Substitutions in a minibinder against a nuclease

The target was a nuclease, or possibly one domain of it: MLRGKIYSCTDKKTYSVSFIDYRNKKMIAISNGQKKEFDFKEVEWLEATGYTAGTSMIYRQDFILATKDDEVLSGIVIKKFGAWHLCNKKRGLSKSLRTLKESGYTFVNLKNSKTYFKNKLEKK

The starting design was a 78-residue minibinder: QRYELNSLDDYAPLSEEGFELLEQVIHQIMKIKEEKPPEVVLKGVTVRYNPKTDSYEFEIEGYIFELEDNKIFLIGKN

A model of the two together, with the target as the first chain:
């Protein structure tokens, strides 16, 4: 049974899904030990990529680092034509997570990109 | 209580320079983490290893971070 994360634009918070009520189209989700109920239409579902940072899943729009001896790459995780990419428009970067992992990069998860992008990755 | 920074509710409003420093410090930690030095200065930031949790702690712009299992947590604010 796949459980994921959701993003609430109202709360500007990501929650981990605890319980889904398909009959009433509601869910219970948790952030920092606090439970909250959401209607399905109030949230954005954060798709799991299948790649990990340590033991934790990387999700769509996570901001990550890919690090290797002499290199660090950073950006958001976006799905492009069936493949997950680390993307950073300011640096002209778009590299698949598969290629990065096969090339020996280790992933570190920093935070969901929506918070990071208000810090000037988007136009001001 | 610590908060995982890979969620928006663990927001630490670092300056642009602060985020760049965070990225650089994490990169440097990843290069030396197998040596587990008890304390090291990386990019001008003092980084302390906690052997009980196998994690690295440091401070940027008044926010205290912990790198554990390739994840960043916000664990305090001065």
């Amino acid at each position: 049974m796949l459980r994921g994360k959701i993003y609430s634009c109202t709360d500007k918070k990501t929650y981990s899904v605890s319980f889904i009520d398909y009959r009433n189209k509601k869910m219970i989700a948790i952030s920092n030990g606090q439970k909250k109920e959401f209607d399905f239409k109030e949230v954005e579902w954060l798709e799991a990529t299948g790649y990990t940072a340590g033991t934790s899943m990387i999700y769509r729009q996570d901001f990550i680092l890919a690090t290797k001896d002499d290199e660090v790459l950073s950006g958001i995780v976006i799905k492009k034509f069936g493949a997950w990419h680390l993307c950073n428009k300011k640096r002209g970067l778009s590299k698949s997570l598969r290629t990065l992992k096969e090339s020996g990069y280790t992933f570190v998860n920093l935070k969901n990109s929506k918070t990071y992008f208000k810090n000037k990755l988007e136009k001001k | 209580q610590r908060y995982e920074l890979n969620s928006l509710d663990d927001y630490a409003p670092l300056s642009e320079e602060g985020f760049e420093l965070l990225e650089q410090v994490i990169h440097q930690i990843m290069k030396i983490k197998e040596e587990k030095p008890p304390e090291v200065v990386l990019k001008g930031v003092t980084v302390r290893y906690n052997p009980k949790t196998d994690s690295y702690e440091f401070e940027i712009e008044g926010y205290i971070f912990e790198l554990e299992d390739n994840k960043i947590f916000l664990i305090g604010k001065n």

All structures and binding outcomes described here were computed predictions, and none was measured in an experiment.

The first design changed binder Phe19 to Leu and Asn70 to Gly. Phe19, in the first helix, had no consistent target contact, while the loop residue Asn70 lay against target Ala53, Gly54 and Val108 and hydrogen-bonded to the backbones of Phe107 and Asn109. The design ranked far worse than its parent, the starting sequence. It could not be placed reliably on the target. Glycine may have loosened the loop, but the two substitutions were not separated.

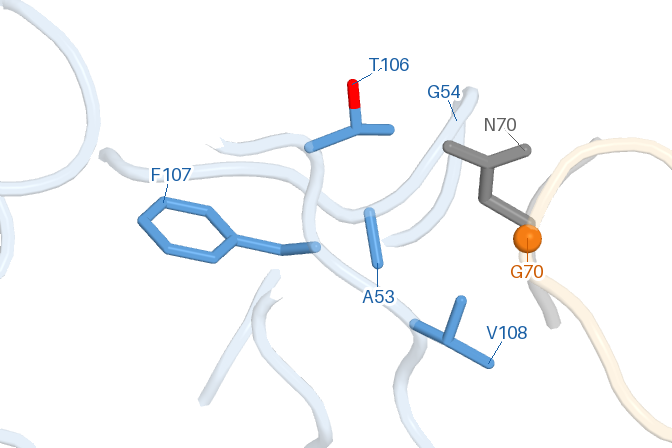
Binder Asn70 (gray, old) to Gly (orange, new), with target Ala53, Gly54, Thr106, Phe107 and Val108 in blue. These views use one predicted model apiece and draw its polar contacts as dashes; some don't hold up in repeat predictions, and the text doesn't count them.

Binder Leu8 to Tyr was paired with His27 to Lys. Leu8, in a loop, made no lasting contact. His27, in the first helix, rested against target Thr67, Glu71 and Val72 and hydrogen-bonded to the backbones of target Asp69 and Glu71. This design was predicted to bind far more weakly. No dependable complex emerged. A flexible lysine may be a poor replacement for the compact histidine ring, although Tyr8 could also have contributed.

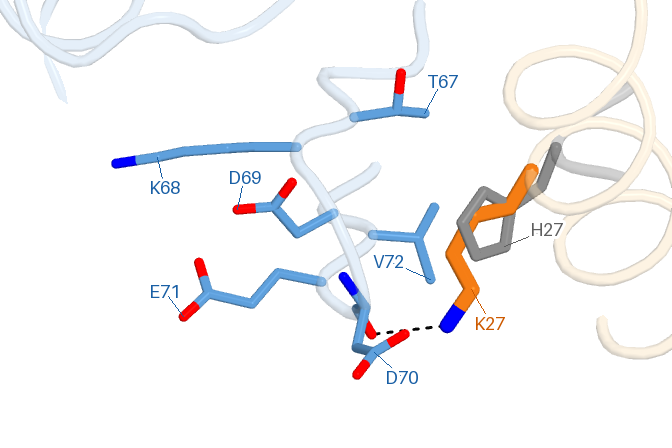
Binder His27 to Lys, beside target residues Thr67 through Val72.

Binder Asn70 to Trp, on its own, replaced the loop residue nestled against target Ala53, Gly54 and Val108. It ranked far worse than the parent sequence. Its position on the target was uncertain. The large indole probably could neither fit the site nor reproduce the amide's hydrogen bond to the backbone of target Phe107.

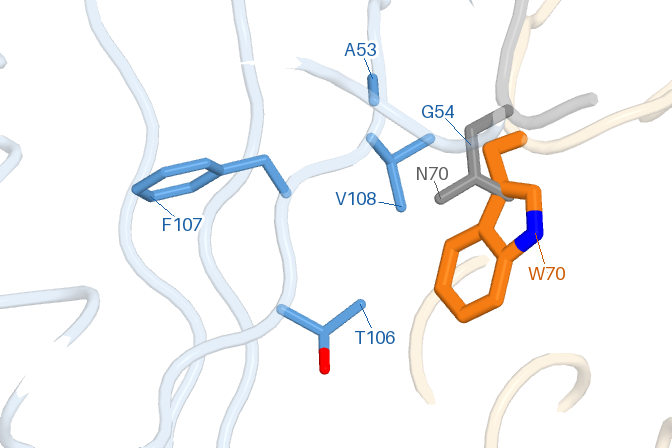
Binder Asn70 to Trp, near target Ala53, Gly54 and Thr106 through Val108.

The next design combined binder Met30 to Phe with Ile72 to Val. Met30, in the first helix, touched target Thr106 and Val108, and Ile72, in the fifth strand, shared a backbone hydrogen bond with target Asn109. Predicted binding was weaker. Phe30 kept both contacts and added target Thr67, while Val72 touched target Leu110 but lost the hydrogen bond. That loss may have outweighed the added packing, though either substitution could have been responsible.

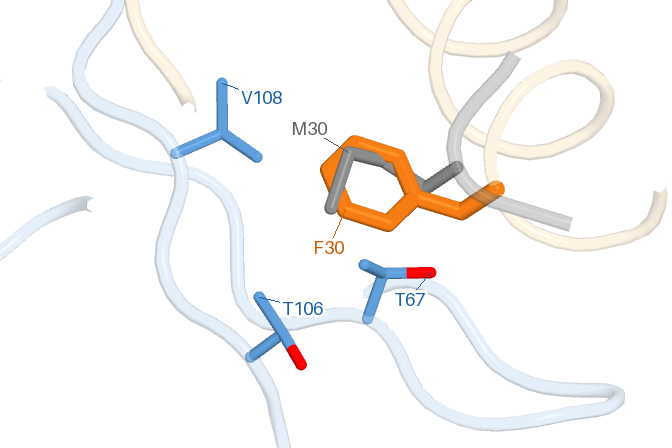
Binder Met30 to Phe, with target Thr67, Thr106 and Val108.

Two binder loop residues were changed together, Leu8 to Ala and Tyr11 to Phe. Leu8 had no regular partner, and Tyr11 only grazed target Lys111. The ranking was essentially unchanged, and the parent sequence was retained. The binder shifted, bringing its Leu74 against target Phe117. Ala8 made no steady contact and Phe11 merely brushed target Ser113, Lys114 and Phe117, which suggests that this loop remained loosely engaged.

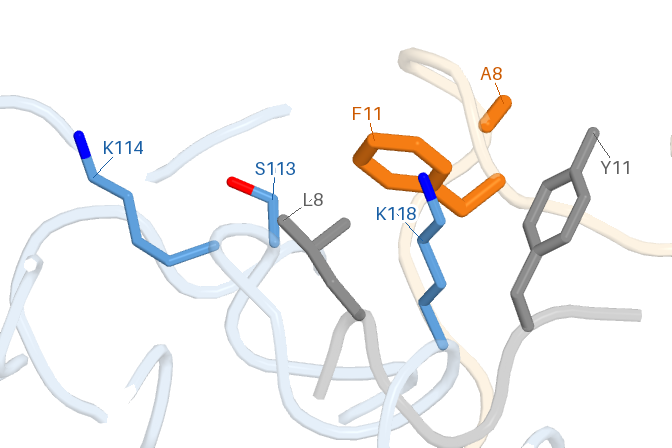
Binder Tyr11 to Phe and Leu8 to Ala near target Ser113, Lys114 and Lys118, with the old binder laid onto the new pose.

Binder His27 to Tyr put a larger ring where histidine had touched target Thr67, Glu71 and Val72 and bonded to the nearby backbone. The design ranked worse. The binder adopted a different pose, with Tyr27 against target Thr67, Val72 and Val108 and without the backbone hydrogen bonds. Aromatic packing alone apparently could not replace the polar contacts of histidine.

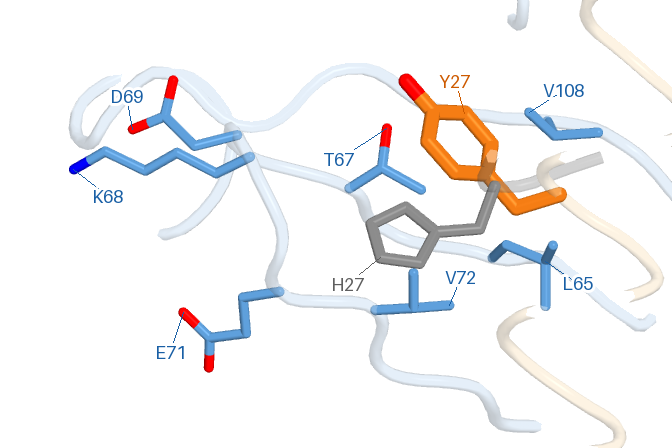
Binder His27 to Tyr, among target Thr67, Asp69, Glu71, Val72 and Val108.

Binder Leu8 to Ala was then combined with Ile72 to Leu. Leu8 had no persistent contact, and Ile72 was bonded backbone to backbone with target Asn109. The design was predicted to bind more tightly and became the parent sequence. In a shifted pose, the Ala8 backbone hydrogen-bonded to target Asn119 and to the backbone of target Lys12. Leu72 kept the Asn109 bond and added packing against target Leu110, while binder Lys31 stopped packing against target Asp69. The small alanine may have let the loop approach, but it had brought no gain alongside Phe11, so neither substitution can take sole credit.

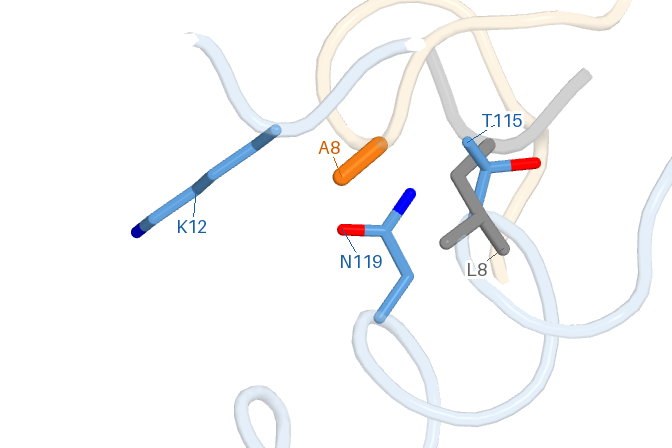
Binder Leu8 to Ala near target Lys12, Thr115 and Asn119, with the old binder laid onto the new pose.

Binder Leu72 to Ser altered the strand residue that bonded to target Asn109 and leaned on Leu110. The result ranked far below the new parent sequence. The pose shifted, yet serine kept both contacts, so the contacts alone do not explain the drop. A small polar side chain probably buried much less hydrophobic surface.

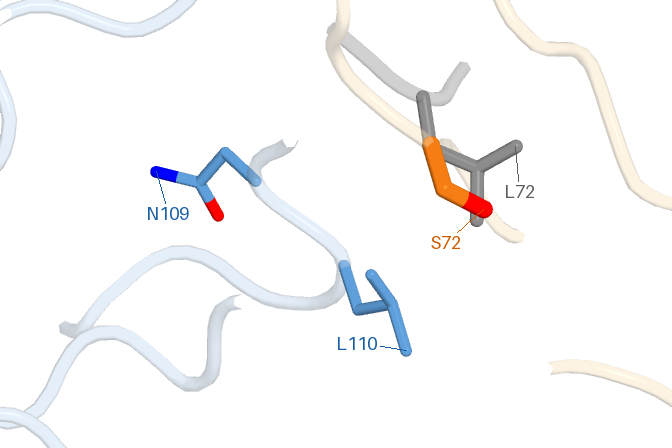
Binder Leu72 to Ser, next to target Asn109 and Leu110.

Binder His27 to Arg came next. In the parent sequence, the histidine touched target Thr67, Asp70, Glu71 and Val72 and hydrogen-bonded to the backbones of Lys68 and Glu71. Binding was predicted to be far weaker. No reliable pose was found. Although the acidic neighbors might seem to invite a positive charge, this site appeared to depend more on the size and hydrogen-bonding geometry of histidine.

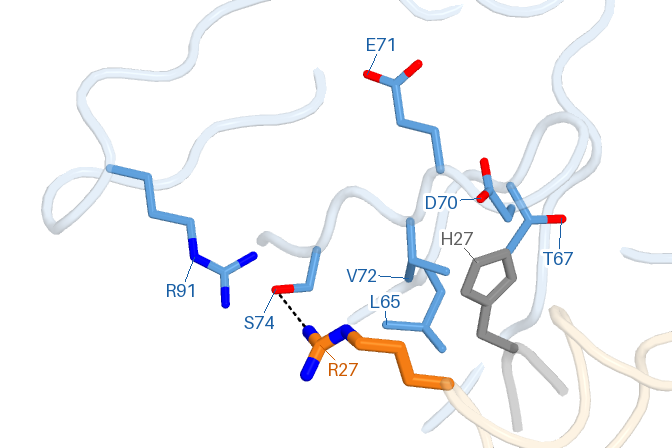
Binder His27 to Arg, with target Thr67, Asp70, Glu71, Val72 and Arg91.

Another design changed binder Ala8 to Ile and Leu72 to Ile. The Ala8 backbone had bonded to target Lys12 and Asn119, and Leu72 had contacted target Asn109 and Leu110. The pair ranked worse. The binder shifted and Ile8 lost its hold on the target, whereas Ile72 kept both contacts. A branched side chain at position 8 may have kept the loop away, though its effect was not isolated.

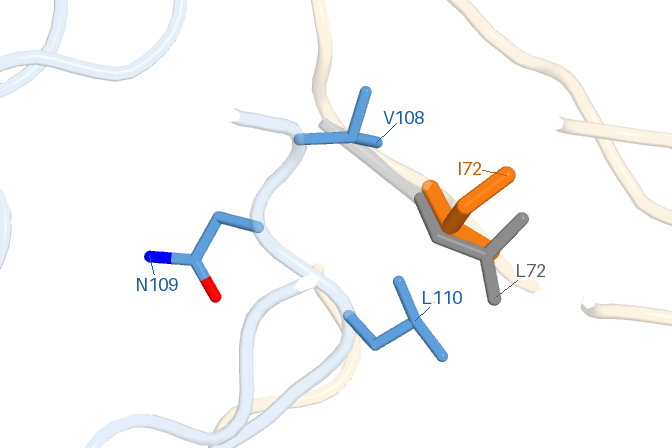
Binder Leu72 to Ile, beside target Val108, Asn109 and Leu110.

Binder Lys31 to Trp replaced a residue of the first helix that hydrogen-bonded to the backbone of target Asp69. This design was predicted to bind more weakly. Trp31 lay against that aspartate, but the pose moved and binder His27 lost its packing against target Thr67 and Glu71. The bulky ring probably disturbed the histidine one helical turn away.

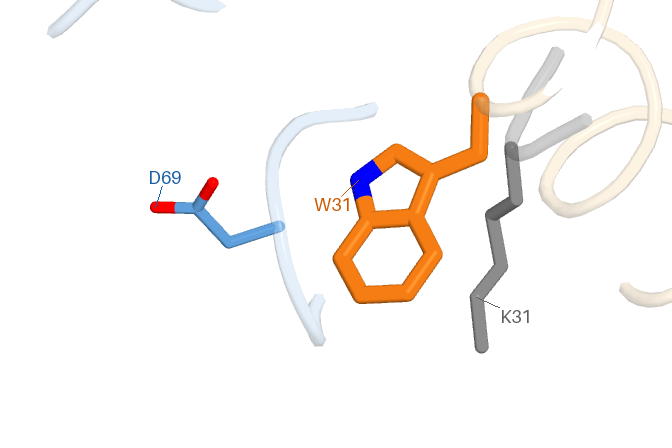
Binder Lys31 to Trp, next to target Asp69.

Binder Lys71 to Thr changed a residue of the fifth strand whose positive charge sat close to target Lys5. It ranked better and was carried forward in the parent sequence. Thr71 hydrogen-bonded to target Ser56. Elsewhere, binder Tyr11 gained packing against target Thr115 and Asn119, and binder Phe73 against target Lys111. Exchanging charge repulsion for a short polar contact likely let the surfaces settle together.

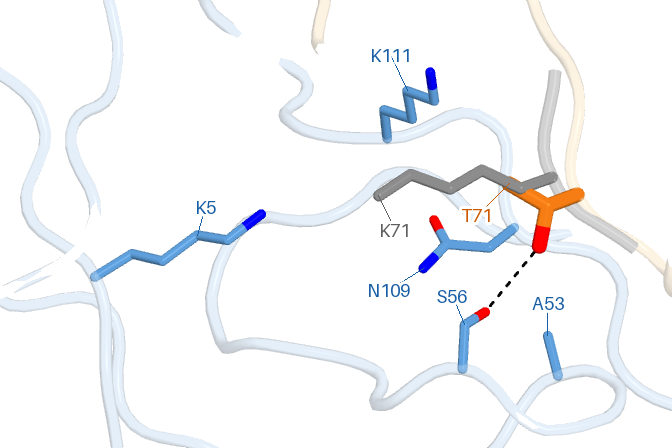
Binder Lys71 to Thr, among target Lys5, Ala53, Ser56, Asn109 and Lys111.

Binder Glu16 to Asp shortened an acidic side chain in the first helix that only just reached target Lys120. Predicted binding stayed about the same, and the substitution was not kept. Asp16 formed a salt bridge with Lys120, which binder Phe19 now also touched, but binder Glu4 lost its salt bridge to target Lys5. The gains and the loss may have canceled.

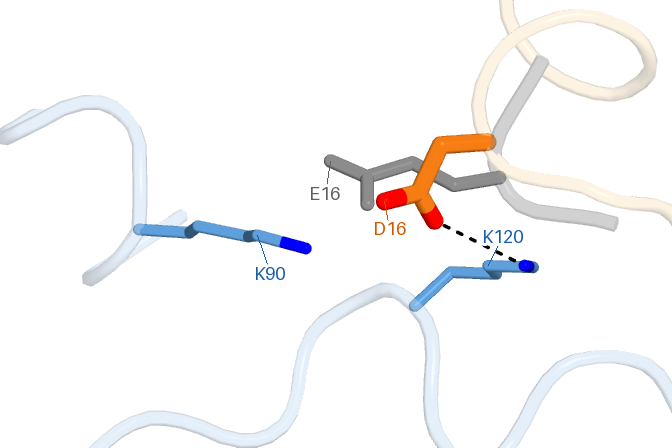
Binder Glu16 to Asp, with target Lys90 and Lys120.

Binder Phe65 to Glu was made together with Asp69 to Asn. Phe65, in the fourth strand, lightly touched target Tyr116. The binder's Asp69, in a loop, lay against target Gly54 and Thr55 and hydrogen-bonded to both the backbone and side chain of Thr55. The design ranked far worse. It gave no trustworthy pose. Placing a charge at an aromatic position could have destabilized the fold, or the neutral amide could have weakened the Thr55 bonds.

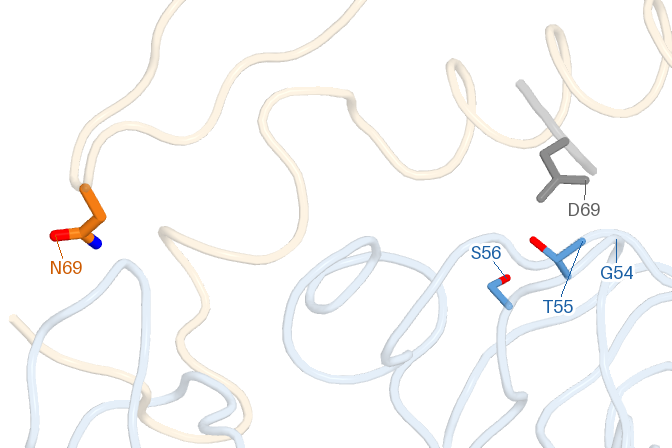
Binder Asp69 to Asn near target Gly54, Thr55 and Ser56, with the variant laid onto the earlier design's pose.

Binder Ser7 to Thr added a methyl group to a loop residue resting against target Lys13. The design ranked about level with the parent sequence, which stayed in place. Thr7 made the same contact, so the methyl seemed to be tolerated without adding anything.

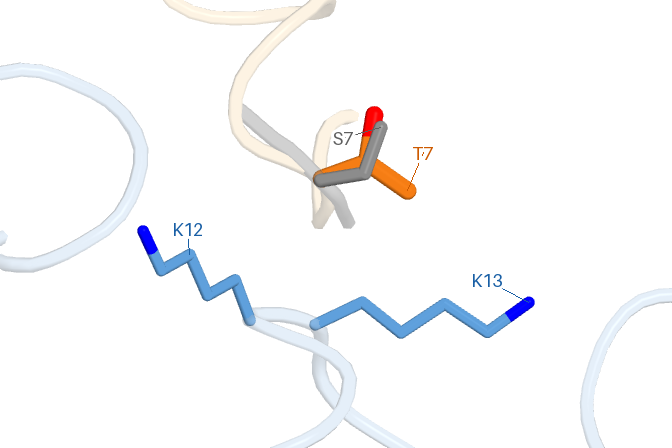
Binder Ser7 to Thr, beside target Lys12 and Lys13.

Binder Ser15 to Asp was paired with Phe73 to Trp. Ser15, in a loop, had no stable target contact, and Phe73, in the fifth strand, lay against target Lys111. There was little change in predicted binding, and neither substitution was adopted. Asp15 remained unengaged and Trp73 kept the Lys111 contact, while binder Tyr11 lost its packing against target Asn119. Either aromatic ring could apparently cover the lysine.

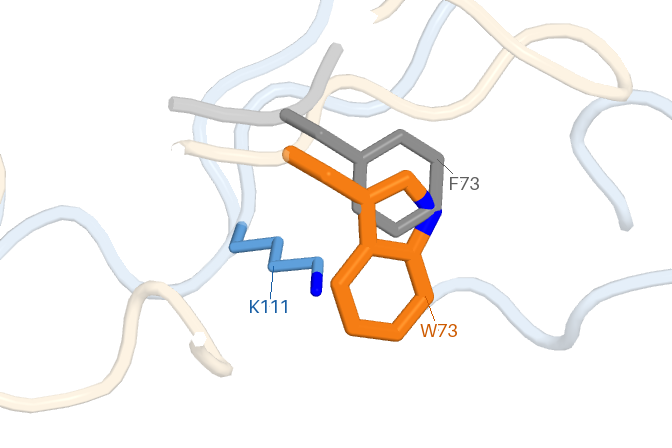
Binder Phe73 to Trp, next to target Lys111.

Binder Ile26 to Met changed a residue of the first helix seated against target Leu65 and Val108. The design was predicted to bind far more weakly. Met26 touched target Leu65 and Leu110 but left Val108. Binder Asn6 also lost a hydrogen bond to target Ser31, and binder Phe73 its contact with target Lys111. The branched isoleucine probably fitted this hydrophobic patch in a way that kept distant contacts aligned.

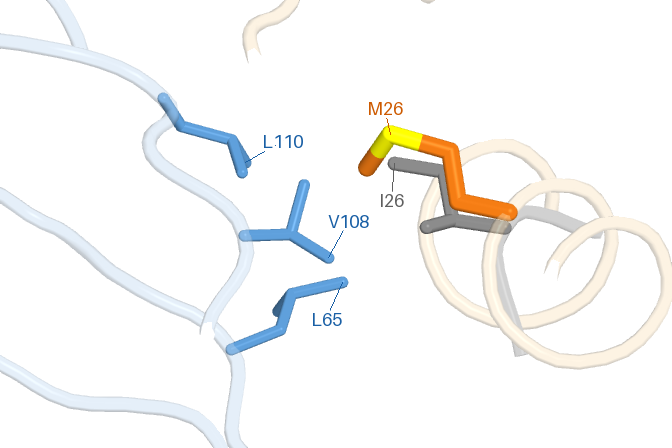
Binder Ile26 to Met, with target Leu65, Val108 and Leu110.

Binder Leu5 to Ile was combined with Thr71 to Ile. Leu5, in a loop, skimmed target Lys111 and Thr115, and Thr71 hydrogen-bonded to target Ser56. This design ranked worse. Ile5 packed against target Lys111, and Ile71 touched Ser56 without a hydrogen bond. Loss of the threonine hydroxyl is a plausible cause, although Ile5 may have played a part.

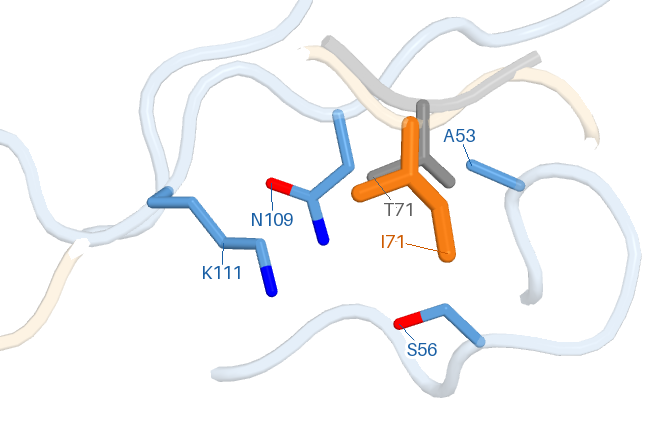
Binder Thr71 to Ile, among target Ala53, Ser56, Asn109 and Lys111.

The best design overall carried Leu8 to Ala, Lys71 to Thr and Ile72 to Leu. It ranked far better than the starting design, and its interface was predicted with confidence. Its sequence was: QRYELNSADDYAPLSEEGFELLEQVIHQIMKIKEEKPPEVVLKGVTVRYNPKTDSYEFEIEGYIFELEDNTLFLIGKN

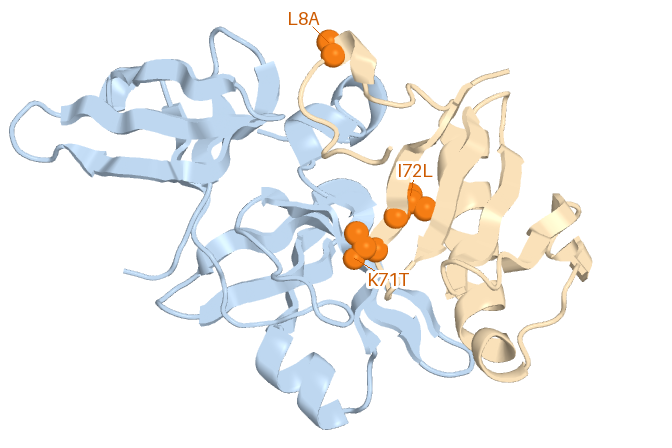
The final complex, with the target pale blue, the binder pale orange and the side chains that differ from the start as orange spheres.

Against this target, the predictions favored a binder helix with branched Ile26 on target Leu65 and Val108, Met30 beside it on Val108, and His27 bonded to the target backbone around Glu71. Binder Glu23, which was never varied, paired with target Ser74 and Arg91. In the binder's loop and fifth strand, they favored compact polar residues: Asp69 at target Thr55, Asn70 at the backbone of target Phe107 and Asn109, and uncharged Thr71 at target Ser56. Next came hydrophobic Leu72 against target Leu110 and an aromatic residue at binder position 73 against target Lys111. A small residue at binder position 8 was favored in combination with Leu72.

The predictions argued against tyrosine or long basic side chains at binder position 27, methionine at 26, tryptophan at 31 or 70, serine at 72, and a positive charge at 71 near target Lys5.